# Exploring a nanobody interface with molybdopterin synthase

The starting design was a 118-residue nanobody that sat against a helical face of its target, the catalytic subunit of molybdopterin synthase from Bacteroidota. Nothing was tested in a lab: all structures and effects on binding are computed predictions.

Target sequence: MSGMIRIVEKIDLNLAYEHLQDPGAGATSLFLGTVRNATRGDEVFQLEYEAYDAMAISEMQKIADAATAKYGLLKTLIIHAVGVKKVGDLVVVIGASAPHRKEAMAATTHMIDTLKQTVPIWKKEFFENKQVWVSENP

Starting nanobody: QVKLEESGGGLVQAGGSLRLSCAASGSISGIYNSGWFRQAPGKEREFVADIFFKDDITYYADSVKGRFTIYRDNYKNTVYLQMNSLKPEDTAVYYCNAFVIGEIKNYWGQGTQVTVSS

Predicted starting complex, target first:
């Protein structure tokens, strides 16, 4: 049991922070991914995220386990949102707590990069006059 | 499969320098980051340094920052740890790690001993 792995409609950041607390942790590192107002020069109004939930959870669990084993993490989490999201909304939170700050920081870098490459989550971008599907994985 | 071969350990006096090498072979195209960890007798393995291959971002444990430098040579598929101003507390077995991102898998070397005498 390595951490909190969730796919949700709306991310509860306070719950995520509370999960990461550990008496042995000298540091907690968080990565927060949010919807930007632009993609490749075009103004984006909103995104819709879709996931194959069982496979995405399984891959996120592997990512958290590998990071924990490598960096000696105390608590981890990966929470990804699905559904329609507007500019500024949280879409992913990745966290690690560790005895010291640099392994926590390296671990969050490690986990977000791995998530983007391996986890089957898709986003559909809405522009004023068209829609484009963009894979998180390519 | 990735195979990691460490070298460059040994005995050195305090204040001296060593360079560790970690040569990777096999299915190496998927390695995303690599780094060094160390374990002293009676202690848990601890993080030393990490380098991420996409952008060469590096992380260092506070205990070694300013003294140790991690870098890589893409042509030789080798990651180096330059260790300067060595202290007796740097004495440990040093392990190389490589993470293959598509496999979500860590590979570890066998370790190389570094001993720093007073």
């Amino acid at each position: 049991m390595s951490g909190m792995i969730r796919i949700v409609e709306k991310i509860d950041l306070n719950l995520a922070y509370e999960h990461l607390q550990d008496p042995g942790a000298g540091a907690t590192s968080l990565f927060l991914g949010t919807v930007r107002n632009a993609t490749r020069g075009d103004e984006v109004f909103q995104l819709e995220y879709e996931a194959y939930d069982a496979m995405a959870i399984s891959e996120m669990q592997k990512i958290a386990d590998a990071a924990t084993a490598k960096y000696g993490l105390l608590k981890t989490l990966i929470i990804h949102a699905v559904g329609v999201k507007k500019v500024g909304d949280l879409v992913v939170v990745i966290g690690a707590s560790a005895p010291h700050r640099k392994e926590a920081m390296a671990a969050t870098t490690h986990m977000i990069d791995t998530l983007k490459q391996t986890v089957p989550i898709w986003k559909k971008e809405f522009f004023e006059n068209k829609q484009v599907w963009v894979s998180e994985n390519p | 499969q990735v195979k990691l071969e460490e070298s460059g350990g040994g005995l050195v006096q305090a204040g001296g320098s060593l360079r560790l090498s970690c040569a990777a072979s096999g299915s190496i195209s998927g390695i995303y980051n690599s780094g060094w960890f160390r374990q002293a007798p009676g202690k848990e393995r601890e993080f030393v340094a990490d380098i991420f291959f996409k952008d060469d971002i590096t992380y260092y444990a506070d205990s070694v920052k300013g003294r140790f430098t991690i870098y890589r040579d893409n042509y030789k598929n080798t990651v180096y740890l330059q260790m300067n101003s060595l202290k007796p507390e740097d004495t440990a077995v040093y392990y190389c790690n490589a993470f293959v991102i598509g496999e979500i898998k860590n590979y570890w070397g066998q370790g190389t001993q570094v001993t720093v005498s007073s």

Residues are numbered sequentially along each chain, without an antibody scheme. All three binding loops (CDRs) and part of the framework met the target. The binder's Asn33, Phe37, Asp50 and Asn97 gathered around target Lys70 and Tyr71. Nearby, binder Phe52, Tyr59, Phe99, Ile101 and Ile104 lay along the target's helical stretch from Met105 to Thr118.

Each round made swaps in the best design so far, called the reference, and was compared with it.

## Round 1: Positions 33 and 97

The first swaps were asparagine 33 to tyrosine in CDR1 and asparagine 97 to glycine in CDR3. Both asparagines had hydrogen-bonded to target Lys70, and Asn33 also to target Tyr71. The variant ranked far worse and could not be placed reliably, perhaps because the lysine lost polar partners.

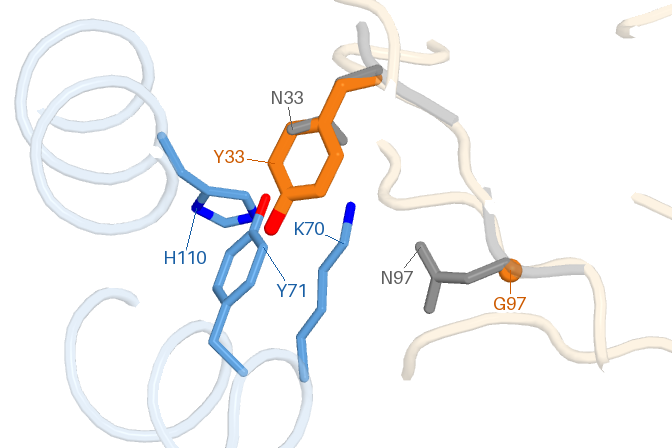
Asparagine 33 to tyrosine and asparagine 97 to glycine overlaid on the reference pose, with old side chains gray, new ones orange, and target Lys70, Tyr71 and His110 blue. Dashes in these pictures mark polar contacts in a single prediction; some don't hold up in repeat predictions, and the text doesn't count them.

## Round 2: Positions 52 and 102

Phenylalanine 52 to tyrosine in CDR2 came with glycine 102 to leucine in CDR3. The ring had rested against target Thr109 and His110, while the glycine grazed Thr118. This pair ranked far worse, with no dependable pose. The added hydroxyl may have fitted poorly, though this round alone could not separate the swaps.

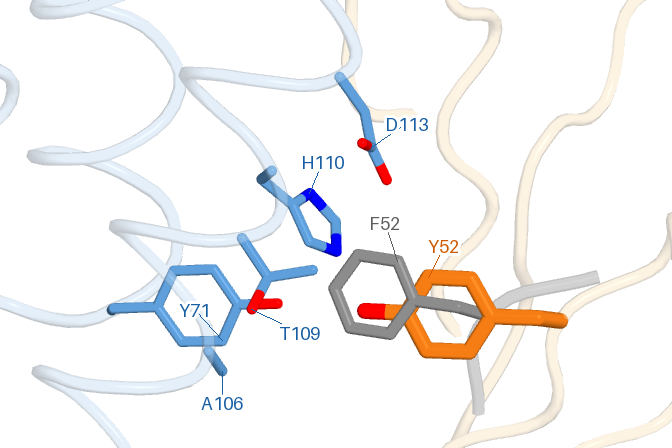
Phenylalanine 52 to tyrosine beside target Thr109 and His110.

## Round 3: Positions 52 and 99

Next came phenylalanine 52 to threonine and, in CDR3, phenylalanine 99 to serine. Both rings had touched target His110, with the first also reaching Thr109 and the second Thr114. The result ranked far worse. Its placement was uncertain, and small polar side chains probably could not cover the same surface.

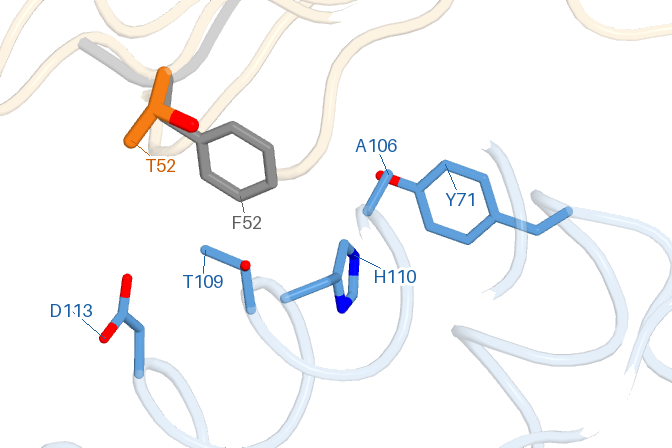
Phenylalanine 52 to threonine, overlaid on the reference pose near target Thr109 and His110.

## Round 4: Leucines at 52 and 99

The same rings around target His110 changed again: phenylalanine 52 to leucine and phenylalanine 99 to leucine. The design ranked far worse and lacked a convincing pose. Leucine preserves hydrophobic character, so aromatic size or flatness seemed to matter at one or both sites.

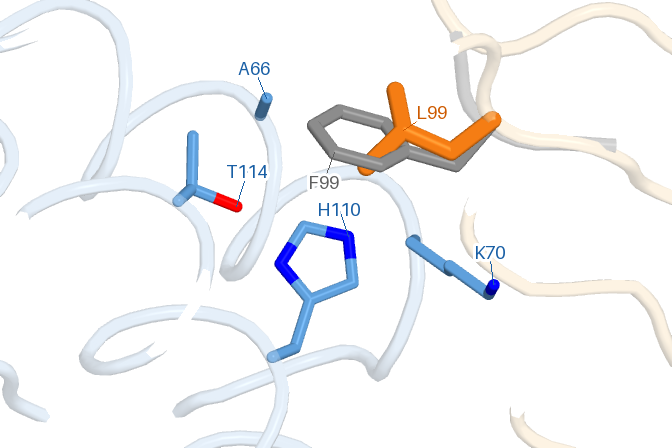
Phenylalanine 99 to leucine, overlaid on the reference pose near target His110 and Thr114.

## Round 5: Position 101

Isoleucine 101 to leucine altered a CDR3 residue that lay against target Thr114 and Gln117. It ranked worse. Leucine kept both partners, so the contacts did not explain the drop.

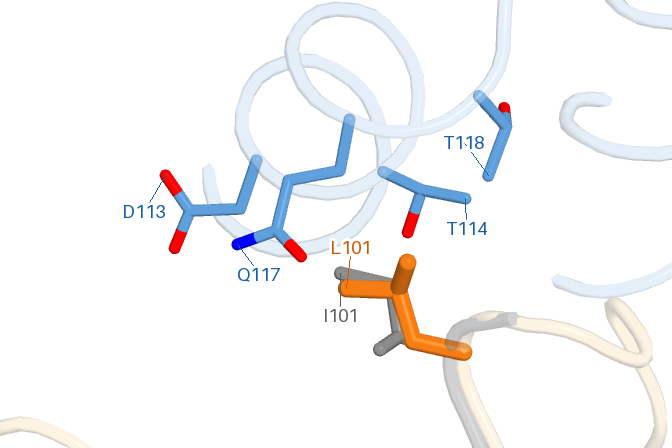
Isoleucine 101 to leucine beside target Thr114 and Gln117.

## Round 6: Positions 99 and 104

Phenylalanine 99 to leucine was paired with isoleucine 104 to aspartate, also in CDR3. The ring had covered target His110 and Thr114, and the isoleucine had nestled among Lys62, Ile63, Thr114 and Thr118. Together they ranked worse.

Binder Leu99 retained only target His110, while Asp104 lost the threonines and sat near target Glu59. Reduced packing and repulsion between negative charges were both plausible costs.

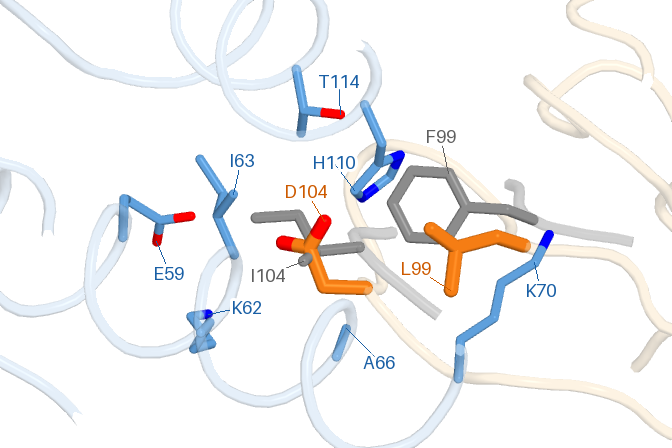
Isoleucine 104 to aspartate and phenylalanine 99 to leucine among target Glu59, Lys62, Ile63, His110 and Thr114.

## Round 7: Position 104

Isoleucine 104 to valine shortened the side chain lying between target Lys62, Ile63, Thr114 and Thr118. The ranking was essentially unchanged, and the reference stayed. Valine no longer reached target Thr118, and binder Asn106 stopped leaning on target Lys70, but the remaining packing apparently sufficed.

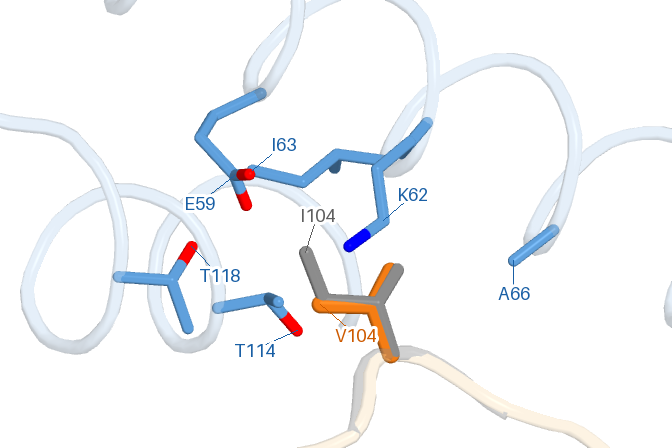
Isoleucine 104 to valine among target Lys62, Ile63, Thr114 and Thr118.

## Round 8: Positions 33 and 50

This round combined asparagine 33 to arginine with aspartate 50 to glycine in CDR2. Both old residues had engaged target Lys70 and Tyr71, the aspartate forming a salt bridge with the lysine. The variant ranked far worse, and no reliable pose emerged. Removing a negative charge and adding a positive one probably made the site inhospitable to lysine.

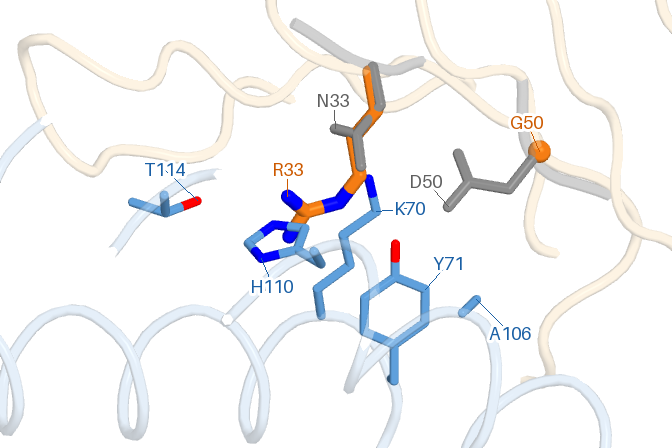
Asparagine 33 to arginine and aspartate 50 to glycine, overlaid on the reference pose near target Lys70 and Tyr71.

## Round 9: Position 33

Asparagine 33 to arginine was then tried alone, replacing a hydrogen-bond partner of target Lys70 and Tyr71. It ranked far worse, without a trustworthy pose. Even with binder Asp50 present, a long positive side chain seemed unwelcome beside the lysine.

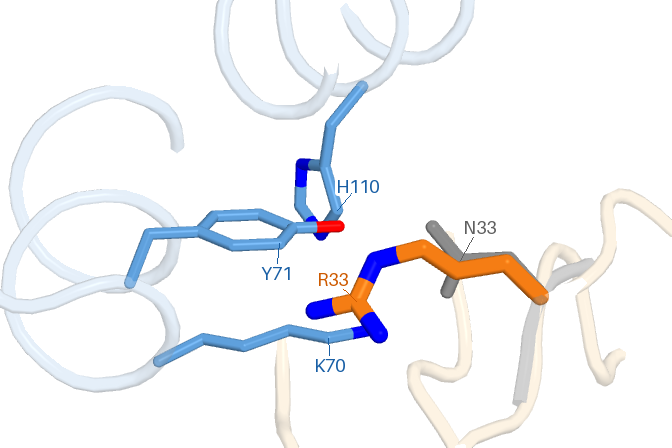
Asparagine 33 to arginine, overlaid on the reference pose near target Lys70, Tyr71 and His110.

## Round 10: Position 59

Tyrosine 59 to glycine changed a CDR2 residue that had covered target Met105 and Ala106 and hydrogen-bonded to Thr109. The design ranked far worse and could not be positioned with confidence. Glycine offers neither a ring nor a hydroxyl, and its flexibility may have added to the cost.

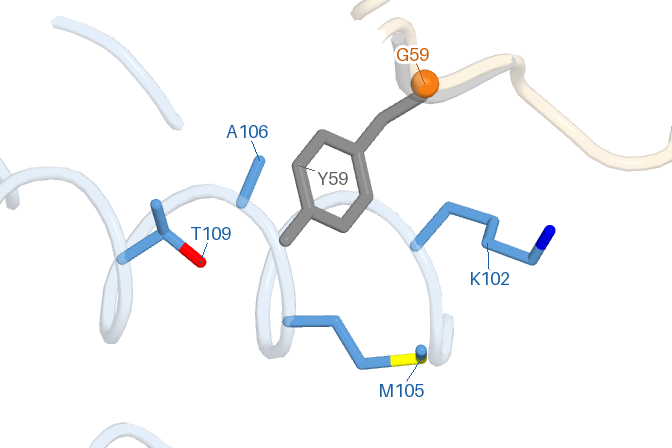
Tyrosine 59 to glycine, overlaid on the reference pose near target Met105, Ala106 and Thr109.

## Round 11: Position 104 revisited

Isoleucine 104 to aspartate returned by itself, at the site bounded by target Lys62, Ile63, Thr114 and Thr118. It ranked far worse, leaving the pose unresolved. A carboxylate likely suited neither the packing nor nearby target Glu59. Why the double swap in round 6 suffered less remained unclear.

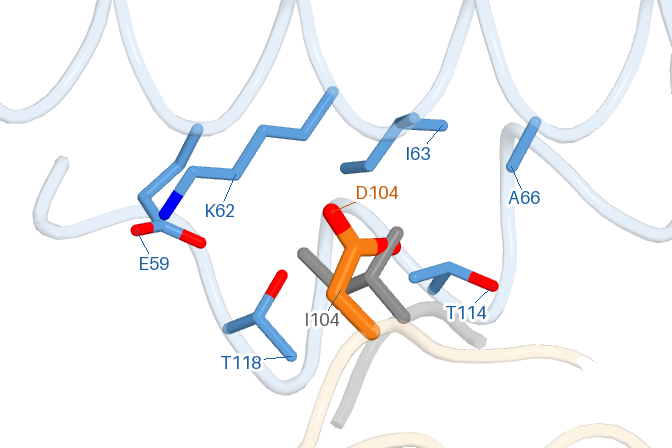
Isoleucine 104 to aspartate near target Glu59, Lys62 and Ile63.

## Round 12: Position 101 revisited

Isoleucine 101 to valine trimmed the side chain touching target Thr114 and Gln117. The variant ranked worse. Both contacts survived, binder Tyr32 gained contact with target Gln117, and binder Asn33 moved a hydrogen bond from target Tyr71 to His110. With leucine also falling short, isoleucine's exact shape appeared to matter.

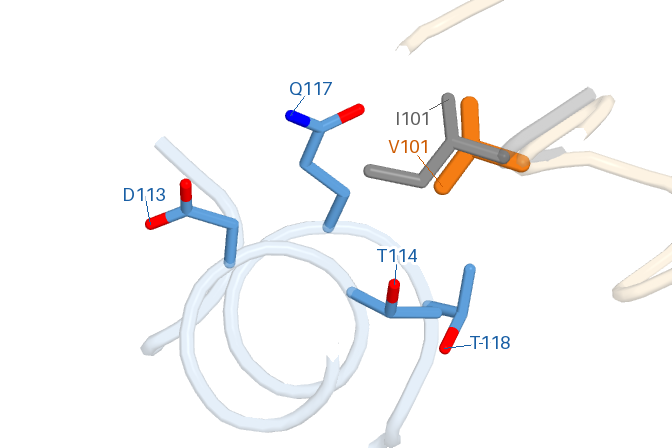
Isoleucine 101 to valine beside target Thr114 and Gln117.

## Round 13: Position 102

Glycine 102 to leucine added a side chain where the binder had only brushed target Thr118. This design ranked better and became the reference.

The leucine only skimmed target Gln117 and Thr118. Binder Tyr32 gained packing against target His110, while binder Asn106 lost its packing against target Lys70, so the benefit may have come from a subtle change in seating. The result also pointed to the tyrosine as the likely problem in round 2.

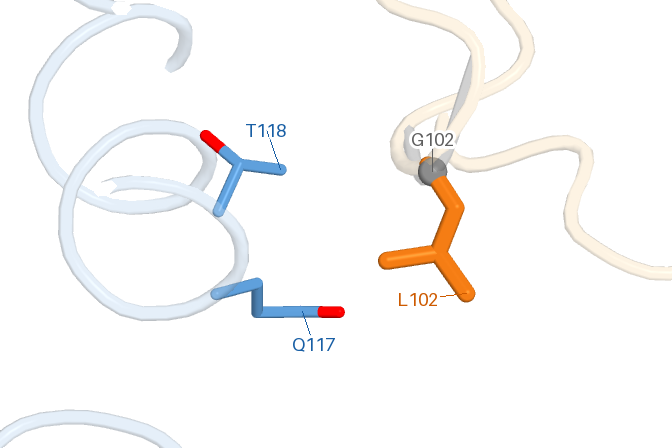
Glycine 102 to leucine beside target Gln117 and Thr118.

## Round 14: Positions 32 and 102

Tyrosine 32 to serine in CDR1 accompanied leucine 102 to serine. The tyrosine had touched target His110 and hydrogen-bonded to Asp113, while the leucine had skimmed Gln117 and Thr118. The pair ranked far worse. With no credible pose, neither swap could be singled out.

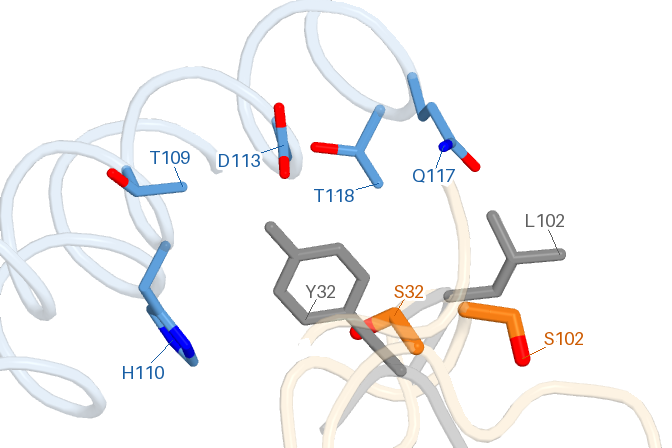
Tyrosine 32 to serine and leucine 102 to serine near target His110, Asp113, Gln117 and Thr118.

## Round 15: Positions 34 and 104

The swaps were serine 34 to glutamine in CDR1 and isoleucine 104 to histidine. The serine had just reached target Lys70, and the isoleucine had pressed against Lys62, Ile63 and Thr118. This combination ranked far worse.

Histidine kept that packing and hydrogen-bonded to target Glu59, while glutamine made no lasting target contact. Among other shifts, binder Tyr32 lost target His110 and binder Trp108 lost target Lys70. Either larger residue might have disturbed the fit.

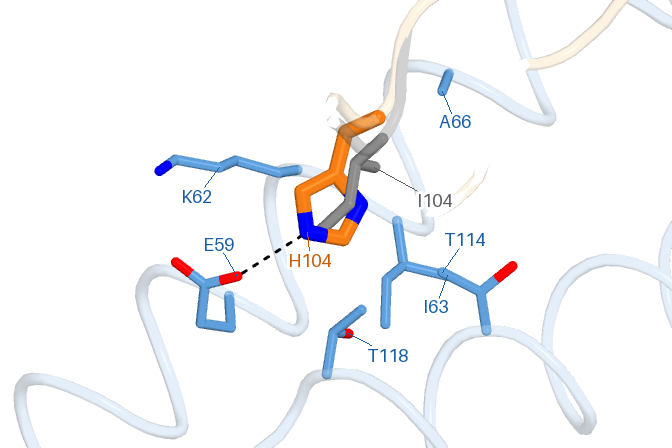
Isoleucine 104 to histidine among target Glu59, Lys62, Ile63 and Thr118.

## Round 16: Positions 33 and 102

Asparagine 33 to aspartate changed a partner of target Lys70 and Tyr71, and leucine 102 to glycine removed the side chain near target Gln117 and Thr118. The design ranked about level with the reference, which was retained.

Binder Asp33 formed a salt bridge with target Lys70 and a hydrogen bond to His110, but binder Asp50 lost its own bridge. The new aspartate may have offset the loss of the leucine.

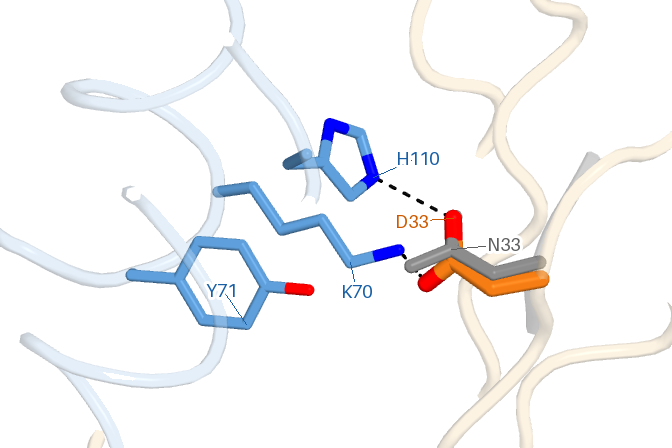
Asparagine 33 to aspartate beside target Lys70, Tyr71 and His110.

## Round 17: Positions 32 and 102 revisited

Tyrosine 32 to alanine was combined with leucine 102 to arginine. The tyrosine had engaged target His110 and Asp113, and the leucine had lightly touched Gln117 and Thr118. Ranking better, this variant became the reference.

Alanine had no consistent target contact, while arginine hydrogen-bonded to the backbone of target Gln117. Binder Tyr59 added packing against target Thr109, although binder Asn33 lost target Tyr71 and binder Trp108 lost target Lys70. Arginine's reach may have helped, but neither swap was tested alone.

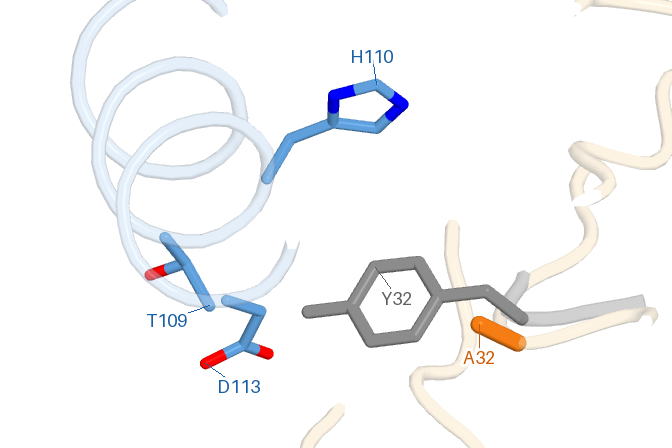
Tyrosine 32 to alanine near target Thr109, His110 and Asp113.

## What this target wants

The best design came from round 17: QVKLEESGGGLVQAGGSLRLSCAASGSISGIANSGWFRQAPGKEREFVADIFFKDDITYYADSVKGRFTIYRDNYKNTVYLQMNSLKPEDTAVYYCNAFVIREIKNYWGQGTQVTVSS

It differed from the start by tyrosine 32 to alanine and glycine 102 to arginine, and ranked far better, with moderate confidence in its predicted interface.

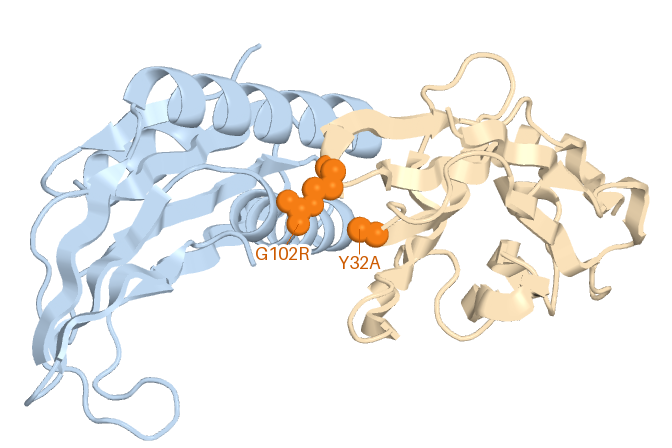
The final complex, with the target pale blue, the binder pale orange, and the changed Ala32 and Arg102 side chains as orange spheres.

The predictions favor polar or acidic partners around target Lys70, supplied by binder Asn33, Asp50 and Asn97, with aspartate also tolerated at 33. They favor keeping the binder's aromatic Phe52, Tyr59 and Phe99 along the target helix, although only Tyr59 was changed alone. In CDR3, they prefer isoleucine at 101 and isoleucine or valine at 104. Framework contacts, including binder Phe37 and Phe47 against target Tyr71, persisted but went untested.

The room for predicted improvement lay at lightly engaged binder position 102, with leucine, or with arginine alongside Ala32. The modelled results argue against arginine at 33, aspartate at 104, glycine at 59, paired serines at 32 and 102, and glutamine at 34 combined with histidine at 104.